# Designing an antibody Fv against a bacterial carrier domain

The target was a carrier domain-containing protein from Pseudomonadota.

Target sequence: MNDIEERLYALLIQEIPVSREGLTRDTTLEEIGLDSLATIEFMFQIEDQLGIRFDQTGTPPKTLGDVFDEVHAKLAEA

The site combined helices and loops, with acidic residues interspersed among hydrophobic ones. The binder was an antibody Fv, numbered here sequentially along each chain. Binder residues are marked VH or VL, and unmarked residues belong to the target.

Starting design: VH: QVQLVQSGAEVKKPGASVKVSCKAFGYTFTRHALHWVRQAPGQGLEWVGWILLRSGMTNYAQKFQGRVTMTRDTSISTAYMELSRLRSDDTAVYYCARRHIHFGYTDIWGQGTMVTVSS VL: DIQMTQSPSSVSASVGDRVTIACRASESSSKYLNWYQQRPGKAPQLLIYAITILESGVPSRFSGSGSGTDFTLTINSLQPEDFATYYCQQVIDFLRTFGGGTKLEIK

The predicted pose of the binder on its target:
């Protein structure tokens, strides 16, 4: 699973025209053009690709790292 | 190839309701939000609301709260906007538009549905 | 409560002219400001997104600029197909707001 985050980066750059080189866990969703609605849409795509379900109960993620942490948590539950 | 096809023009009396459909072709319907935007004759664009097609979650502009309902049928890749208690100033072309995930713009627009409200 | 003010509401210009259209937002937008072109009788089409980025297929004579609450669309060397109405759009969180539009007319 060391490459799960790289799979998530790959999924992201399929959807938006940003280069992989500039992306880190600290990258904010807003700075790469993912507003609140787009973040929900992106997380739905992650659910479909990985067969997981996110809870809609916490503070919305603000960075790619926040999204990745939620993915890691949900995969650990499987 | 990618397109949105809307239902035909409607003529309604004040107080009635109208339901406009929007069918998607050439892409995975549920991977995008869909926006509804209207344009009164000779006027500008006015955002009505959006629907997340996978979940059915909606958000409506304040002006339309309580009068608009957005739904979808994912089995036929079709979204709907219903506007109730119509009045003459609801006369407009109603567009559906596919949301692009990046920066919130809309990249594919339906052809528009003219809704005329007159007595 | 987001409001978008476009100016001018209309402009008459000739082929070859430079035209500048302004859009002012009531609240700051980080990069969520888009421009649409609408030709008579047609649905709107995306022209520029994220203030400055041209949509695929949009001629380089179009450019966008601005920051904070003040934004500008510039069209260099107008062509006959550029006579249309132009709308800015701001996106903040779940809200979308269009400007009132600028109608660009020949002459």

Initially, CDR-H2 lay along the helix bearing Leu37, Phe44 and Asp48, CDR-H3 reached toward Ile16 and Gly33, and VL covered the region around Asp35. All structures here were modeled, so every effect on binding is a prediction rather than a measurement.

## Round 1: VH S55R

VH S55R ranked higher than the starting design and became the baseline, the best design so far. In CDR-H2, serine had only grazed Phe44. Arginine lay against that ring and formed salt bridges with Glu47 and Asp48, while neighboring VH Arg54 gave up its own bridge to Glu47. A long side chain with a positive tip plausibly suited an aromatic surface bordered by acids, despite the like charge of Arg53 nearby.

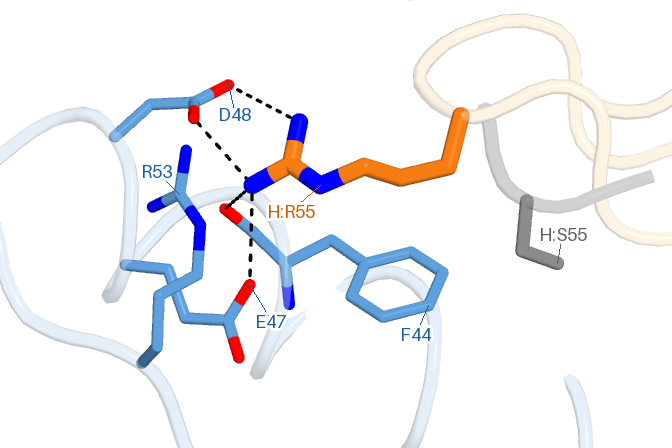
VH S55R beside Phe44, Glu47, Asp48 and Arg53, with the old side chain gray, the new one orange and target residues blue. Dashes in these pictures mark polar contacts in a single prediction; a bond that most other predictions lack is treated as absent in the text.

## Round 2: VH R31T and VH R99G

Computed binding went down with VH R31T and VH R99G, and the baseline stood. VH Arg31 in CDR-H1 had paired with Glu15, and VH Arg99 in CDR-H3 had rested against Leu37 and Ala38. Neither replacement kept a steady contact, and VH Ile101 lost Glu15 and Leu34. Glycine may also have loosened the loop, though the two effects could not be separated.

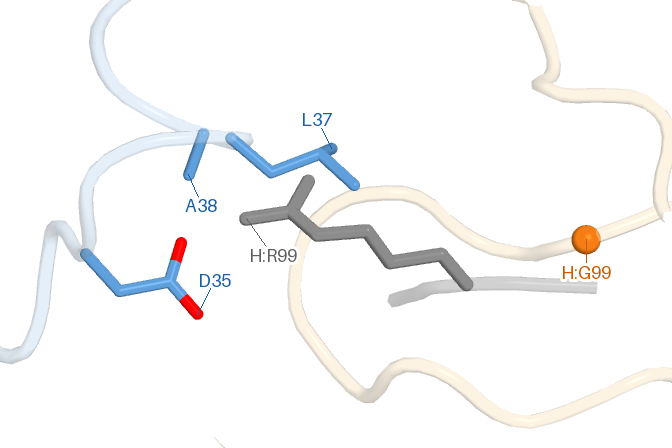
VH R99G with Asp35, Leu37 and Ala38.

## Round 3: VH L52I and VH F103G

VH L52I with VH F103G ranked about level with the baseline and was not kept. In CDR-H2, isoleucine retained leucine's contacts with Leu37, Ile40 and Phe44, but not Glu41. In CDR-H3, glycine gave up phenylalanine's packing and backbone hydrogen bond with Gly33. Either both replacements mattered little, or their effects canceled.

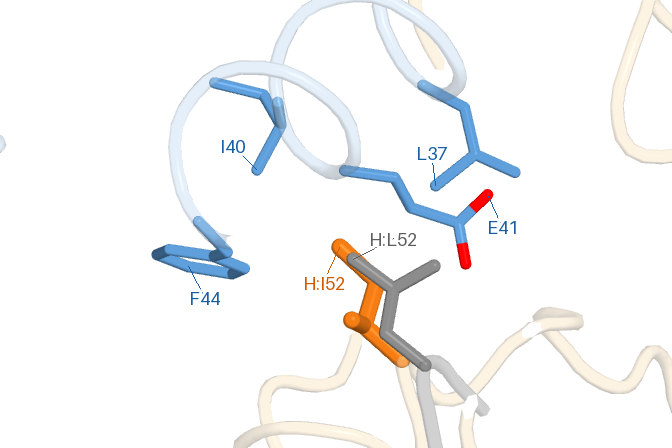
VH L52I with Leu37, Ile40, Glu41 and Phe44.

## Round 4: VH G104Y and VL S30Y

The predicted effect of VH G104Y plus VL S30Y was strongly negative, and both were dropped. VH Gly104 had sat at the edge of Asp35, while VL Ser30 in CDR-L1 had hydrogen-bonded to Glu30. The new complex could not be modeled reliably, so its contacts were unknown. Crowding was one possibility, since large rings had replaced two very small residues.

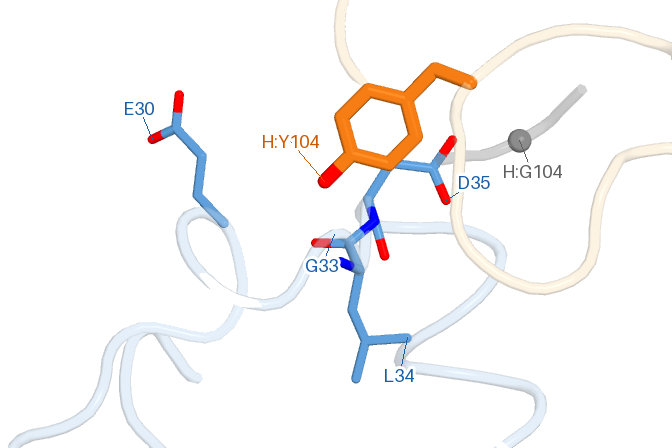
VH G104Y with Glu30, Gly33, Leu34 and Asp35.

## Round 5: VH R54L and VH F103N

Together, VH R54L and VH F103N were predicted to diminish binding, so neither was retained. VH Arg54 had formed salt bridges with Glu41 and Asp48 and touched Phe44 and Gln45, whereas leucine kept only Phe44. VH Asn103 preserved the backbone hydrogen bond to Gly33 without the ring's packing. Lost charge pairing was a likely cost, although either replacement could have contributed.

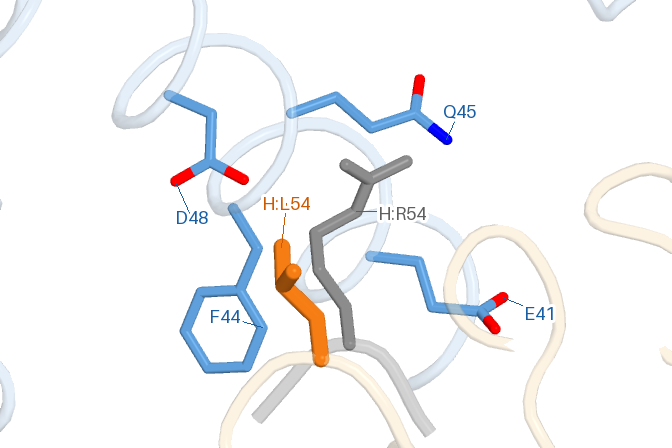
VH R54L with Glu41, Phe44, Gln45 and Asp48.

## Round 6: VH R99L and VH H102F

Computed binding went up with VH R99L and VH H102F, and both entered the baseline. VH His102 had contacted Ile16, Pro17 and Gly33 and hydrogen-bonded to the Ile32 backbone. Phenylalanine settled instead among Glu15, Ile16, Ala38, Glu41 and Phe42. VH Leu99 only brushed Leu37, but VH Ile101 gained a contact there. Burial of a more hydrophobic CDR-H3 may have helped, though neither replacement was tested alone.

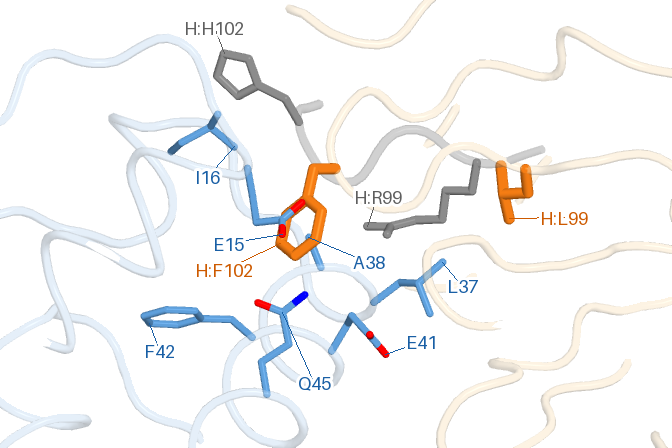
VH H102F and VH R99L with target residues including Glu15, Ile16, Leu37, Ala38, Glu41 and Phe42.

## Round 7: VH R54N

VH R54N ranked lower, leaving the baseline unchanged. Asparagine still touched Phe44, but the salt bridges to Glu41 and Asp48 disappeared, and some CDR-H3 contacts shifted. This single replacement supported what round 5 had suggested: a shorter, neutral side chain seemed a poorer match for this acidic stretch of helix.

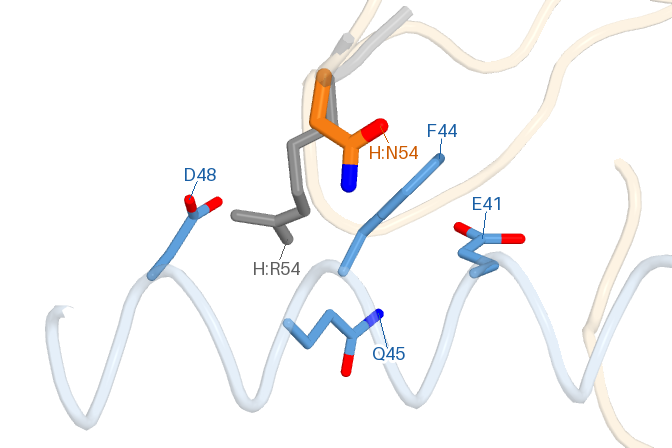
VH R54N with Glu41, Phe44, Gln45 and Asp48.

## Round 8: VH F102Y and VL Y32F

VH F102Y and VL Y32F were jointly predicted to boost binding and were carried forward. VH Tyr102 left the Ala38 and Phe42 region for Ile16, Pro17, Ile32 and Gly33, much like the original histidine. VL Phe32 lost tyrosine's hydrogen bond to the Gly33 backbone, but its packing spread from Gly33 to include Glu30, Leu34 and Asp35. Broader aromatic coverage of this loop may have outweighed the lost bond, with the credit belonging to the pair.

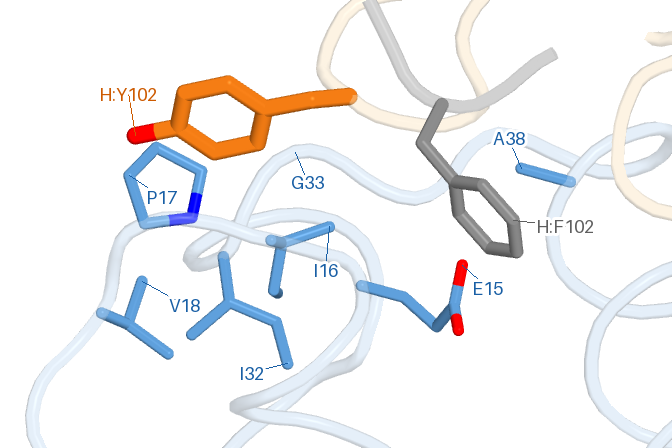
VH F102Y with target residues including Ile16, Pro17, Ile32, Gly33 and Ala38.

## Round 9: VH R55Y and VL D93S

For VH R55Y with VL D93S, the predicted effect was negative, and the pair was set aside. Tyrosine stayed against Phe44 but could not replace arginine's salt bridges with Glu47 and Asp48. VH Arg54 also lost its bridge to Glu41. VL position 93 in CDR-L3 made only marginal contact before and after, so the VH replacement was the likelier cause.

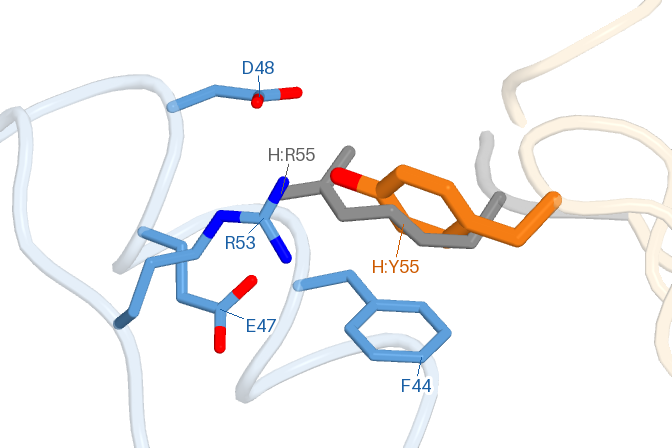
VH R55Y with Phe44, Glu47, Asp48 and Arg53.

## Round 10: VH R31N

VH R31N left computed binding essentially unchanged, and the baseline kept arginine. The salt bridge to Glu15 vanished, and asparagine merely skimmed Glu41. That bridge apparently contributed little, as can happen when water competes for the charged groups.

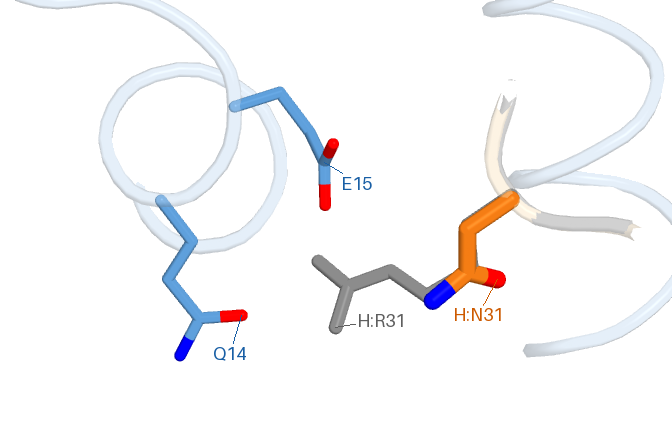
VH R31N with Gln14 and Glu15.

## Round 11: VH R55N

VH R55N ranked far lower and was discarded. Asparagine maintained contact with Phe44 but lost the bridges to Glu47 and Asp48, while VH Leu52 came away from Leu37 and Ile40. Touching Phe44 was evidently not enough. Arginine's charge and reach probably helped hold CDR-H2 against the helix.

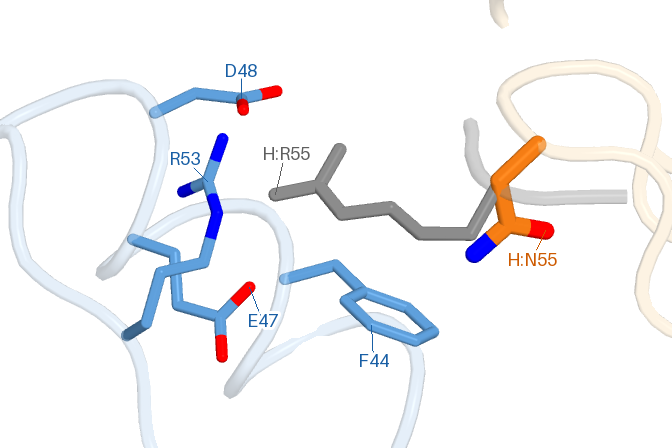
VH R55N with Phe44, Glu47, Asp48 and Arg53.

## Round 12: VH H100Y

The predicted effect of VH H100Y was roughly neutral, and it was not adopted. Histidine in CDR-H3 had scarcely reached Glu15, whereas tyrosine hydrogen-bonded to that residue's backbone and leaned on Pro17. These added contacts did not explain the unchanged ranking.

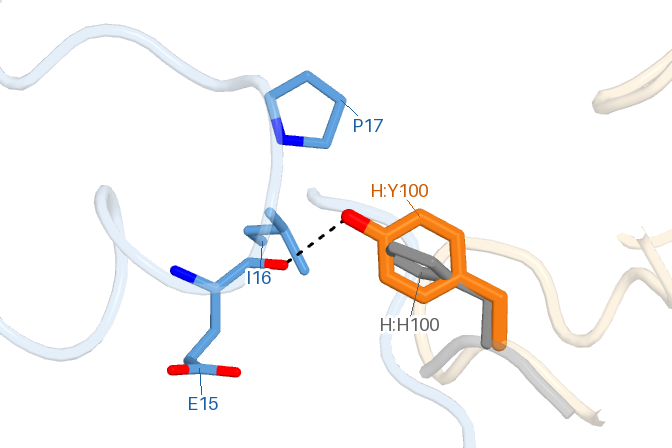
VH H100Y with Glu15, Ile16 and Pro17.

## Round 13: VH L52I

On its own, VH L52I was predicted to boost binding, and it joined the baseline. Isoleucine kept Ile40 and Phe44 but released Leu37. Elsewhere, the VH Ala33 backbone gained a hydrogen bond to Glu41, VH Ile101 reached Glu15, and VH Arg54 lost its Glu41 bridge. Branching closer to the backbone may have seated the surrounding loops better. In round 3, VH F103G might have masked such a benefit, but the baseline had also been different.

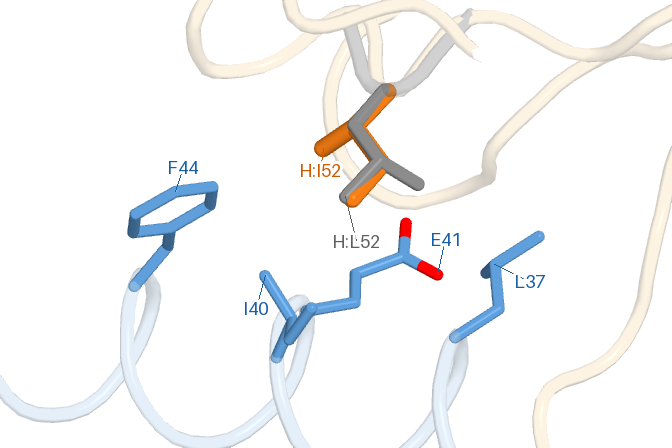
VH L52I with Leu37, Ile40, Glu41 and Phe44.

## Round 14: VH I101V and VL F32H

With VH I101V and VL F32H, computed binding went down sharply, and the baseline stayed. The smaller valine kept Ala38 and Glu41 and picked up Leu37, but lost Glu15, Ile16 and Leu34. Histidine made only glancing contact with Gly33 and Asp35, where phenylalanine had covered the loop. Both replacements removed nonpolar surface around Leu34, a plausible cause that could not be assigned to either alone.

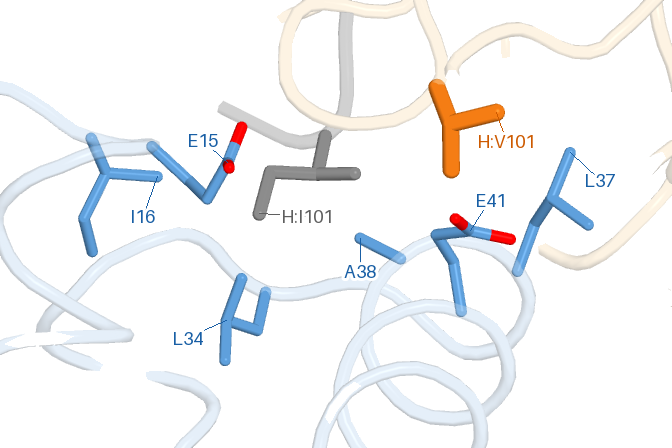
VH I101V with Glu15, Ile16, Leu34, Leu37, Ala38 and Glu41.

## Round 15: VH R55Y and VH F103Y

VH R55Y combined with VH F103Y ranked far lower and was not carried forward. No trustworthy arrangement of the complex emerged. Tyrosine at VH 55 removed the charge that had paired with Glu47 and Asp48, a probable cost given rounds 9 and 11. Whether an added hydroxyl at VH 103 disturbed the fit against Gly33 remained unknown.

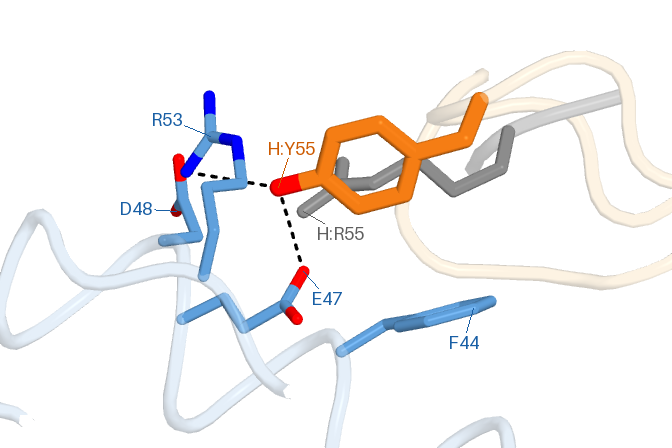
VH R55Y with Phe44, Glu47, Asp48 and Arg53.

## Round 16: VL R96S

VL R96S was predicted to diminish binding greatly, so arginine remained. From CDR-L3, it had formed a salt bridge with Asp35 and lain against Leu37, while serine made no lasting contact. VH Ala33 also lost its hydrogen bond to Glu41, and VH Ile101 lost Glu15 and Ile16. This suggested that VL Arg96 helped position both chains on the target.

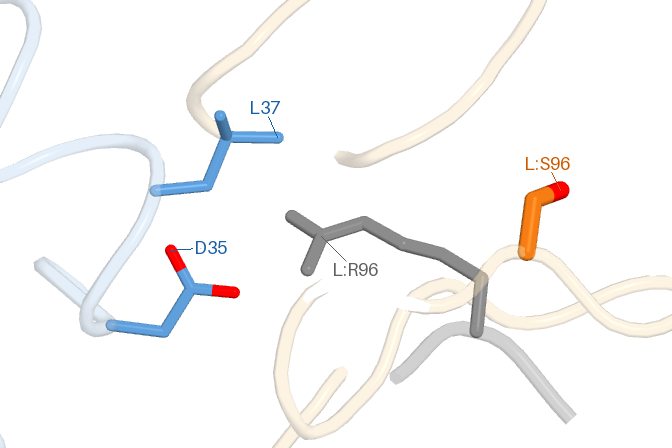
VL R96S with Asp35 and Leu37.

## The final design and what the target wants

The best design came from round 13. It carried VH L52I, VH S55R, VH R99L, VH H102Y (by way of phenylalanine) and VL Y32F. It ranked far higher than the start, and its interface was predicted with confidence.

Final design: VH: QVQLVQSGAEVKKPGASVKVSCKAFGYTFTRHALHWVRQAPGQGLEWVGWIILRRGMTNYAQKFQGRVTMTRDTSISTAYMELSRLRSDDTAVYYCARLHIYFGYTDIWGQGTMVTVSS VL: DIQMTQSPSSVSASVGDRVTIACRASESSSKFLNWYQQRPGKAPQLLIYAITILESGVPSRFSGSGSGTDFTLTINSLQPEDFATYYCQQVIDFLRTFGGGTKLEIK

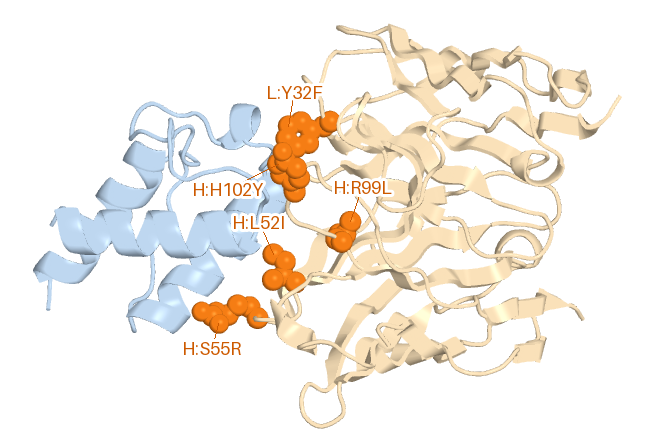
The whole final complex, with the target pale blue, the binder pale orange and side chains that differ from the start as orange spheres.

The predictions favored arginine where it could meet an acid while lying against a hydrophobic neighbor. VH Arg55 paired with Glu47 and Asp48 over Phe44, VH Arg54 joined it at Asp48 and Phe44, and VL Arg96 paired with Asp35 beside Leu37. Single replacements supported all three, whereas the salt bridge from VH Arg31 appeared dispensable.

Around those charges, the predictions favored well-fitted nonpolar side chains. Isoleucine outranked leucine at VH 52, against Ile40 and Phe44. Paired replacements gave less direct support for isoleucine at VH 101, tyrosine at VH 102 and phenylalanine at VL 32, which together covered Ile16, Pro17 and the Gly33 loop. VH Phe103 also lay against Gly33. VH Trp50, VH Met57 and VL Phe94 lined the helix but were never varied.

By these predictions, the main thing to avoid was a neutral residue at VH 54, VH 55 or VL 96. Also disfavored, as pairs, were tyrosines at VH 104 and VL 30, valine at VH 101 with histidine at VL 32, and threonine at VH 31 with glycine at VH 99.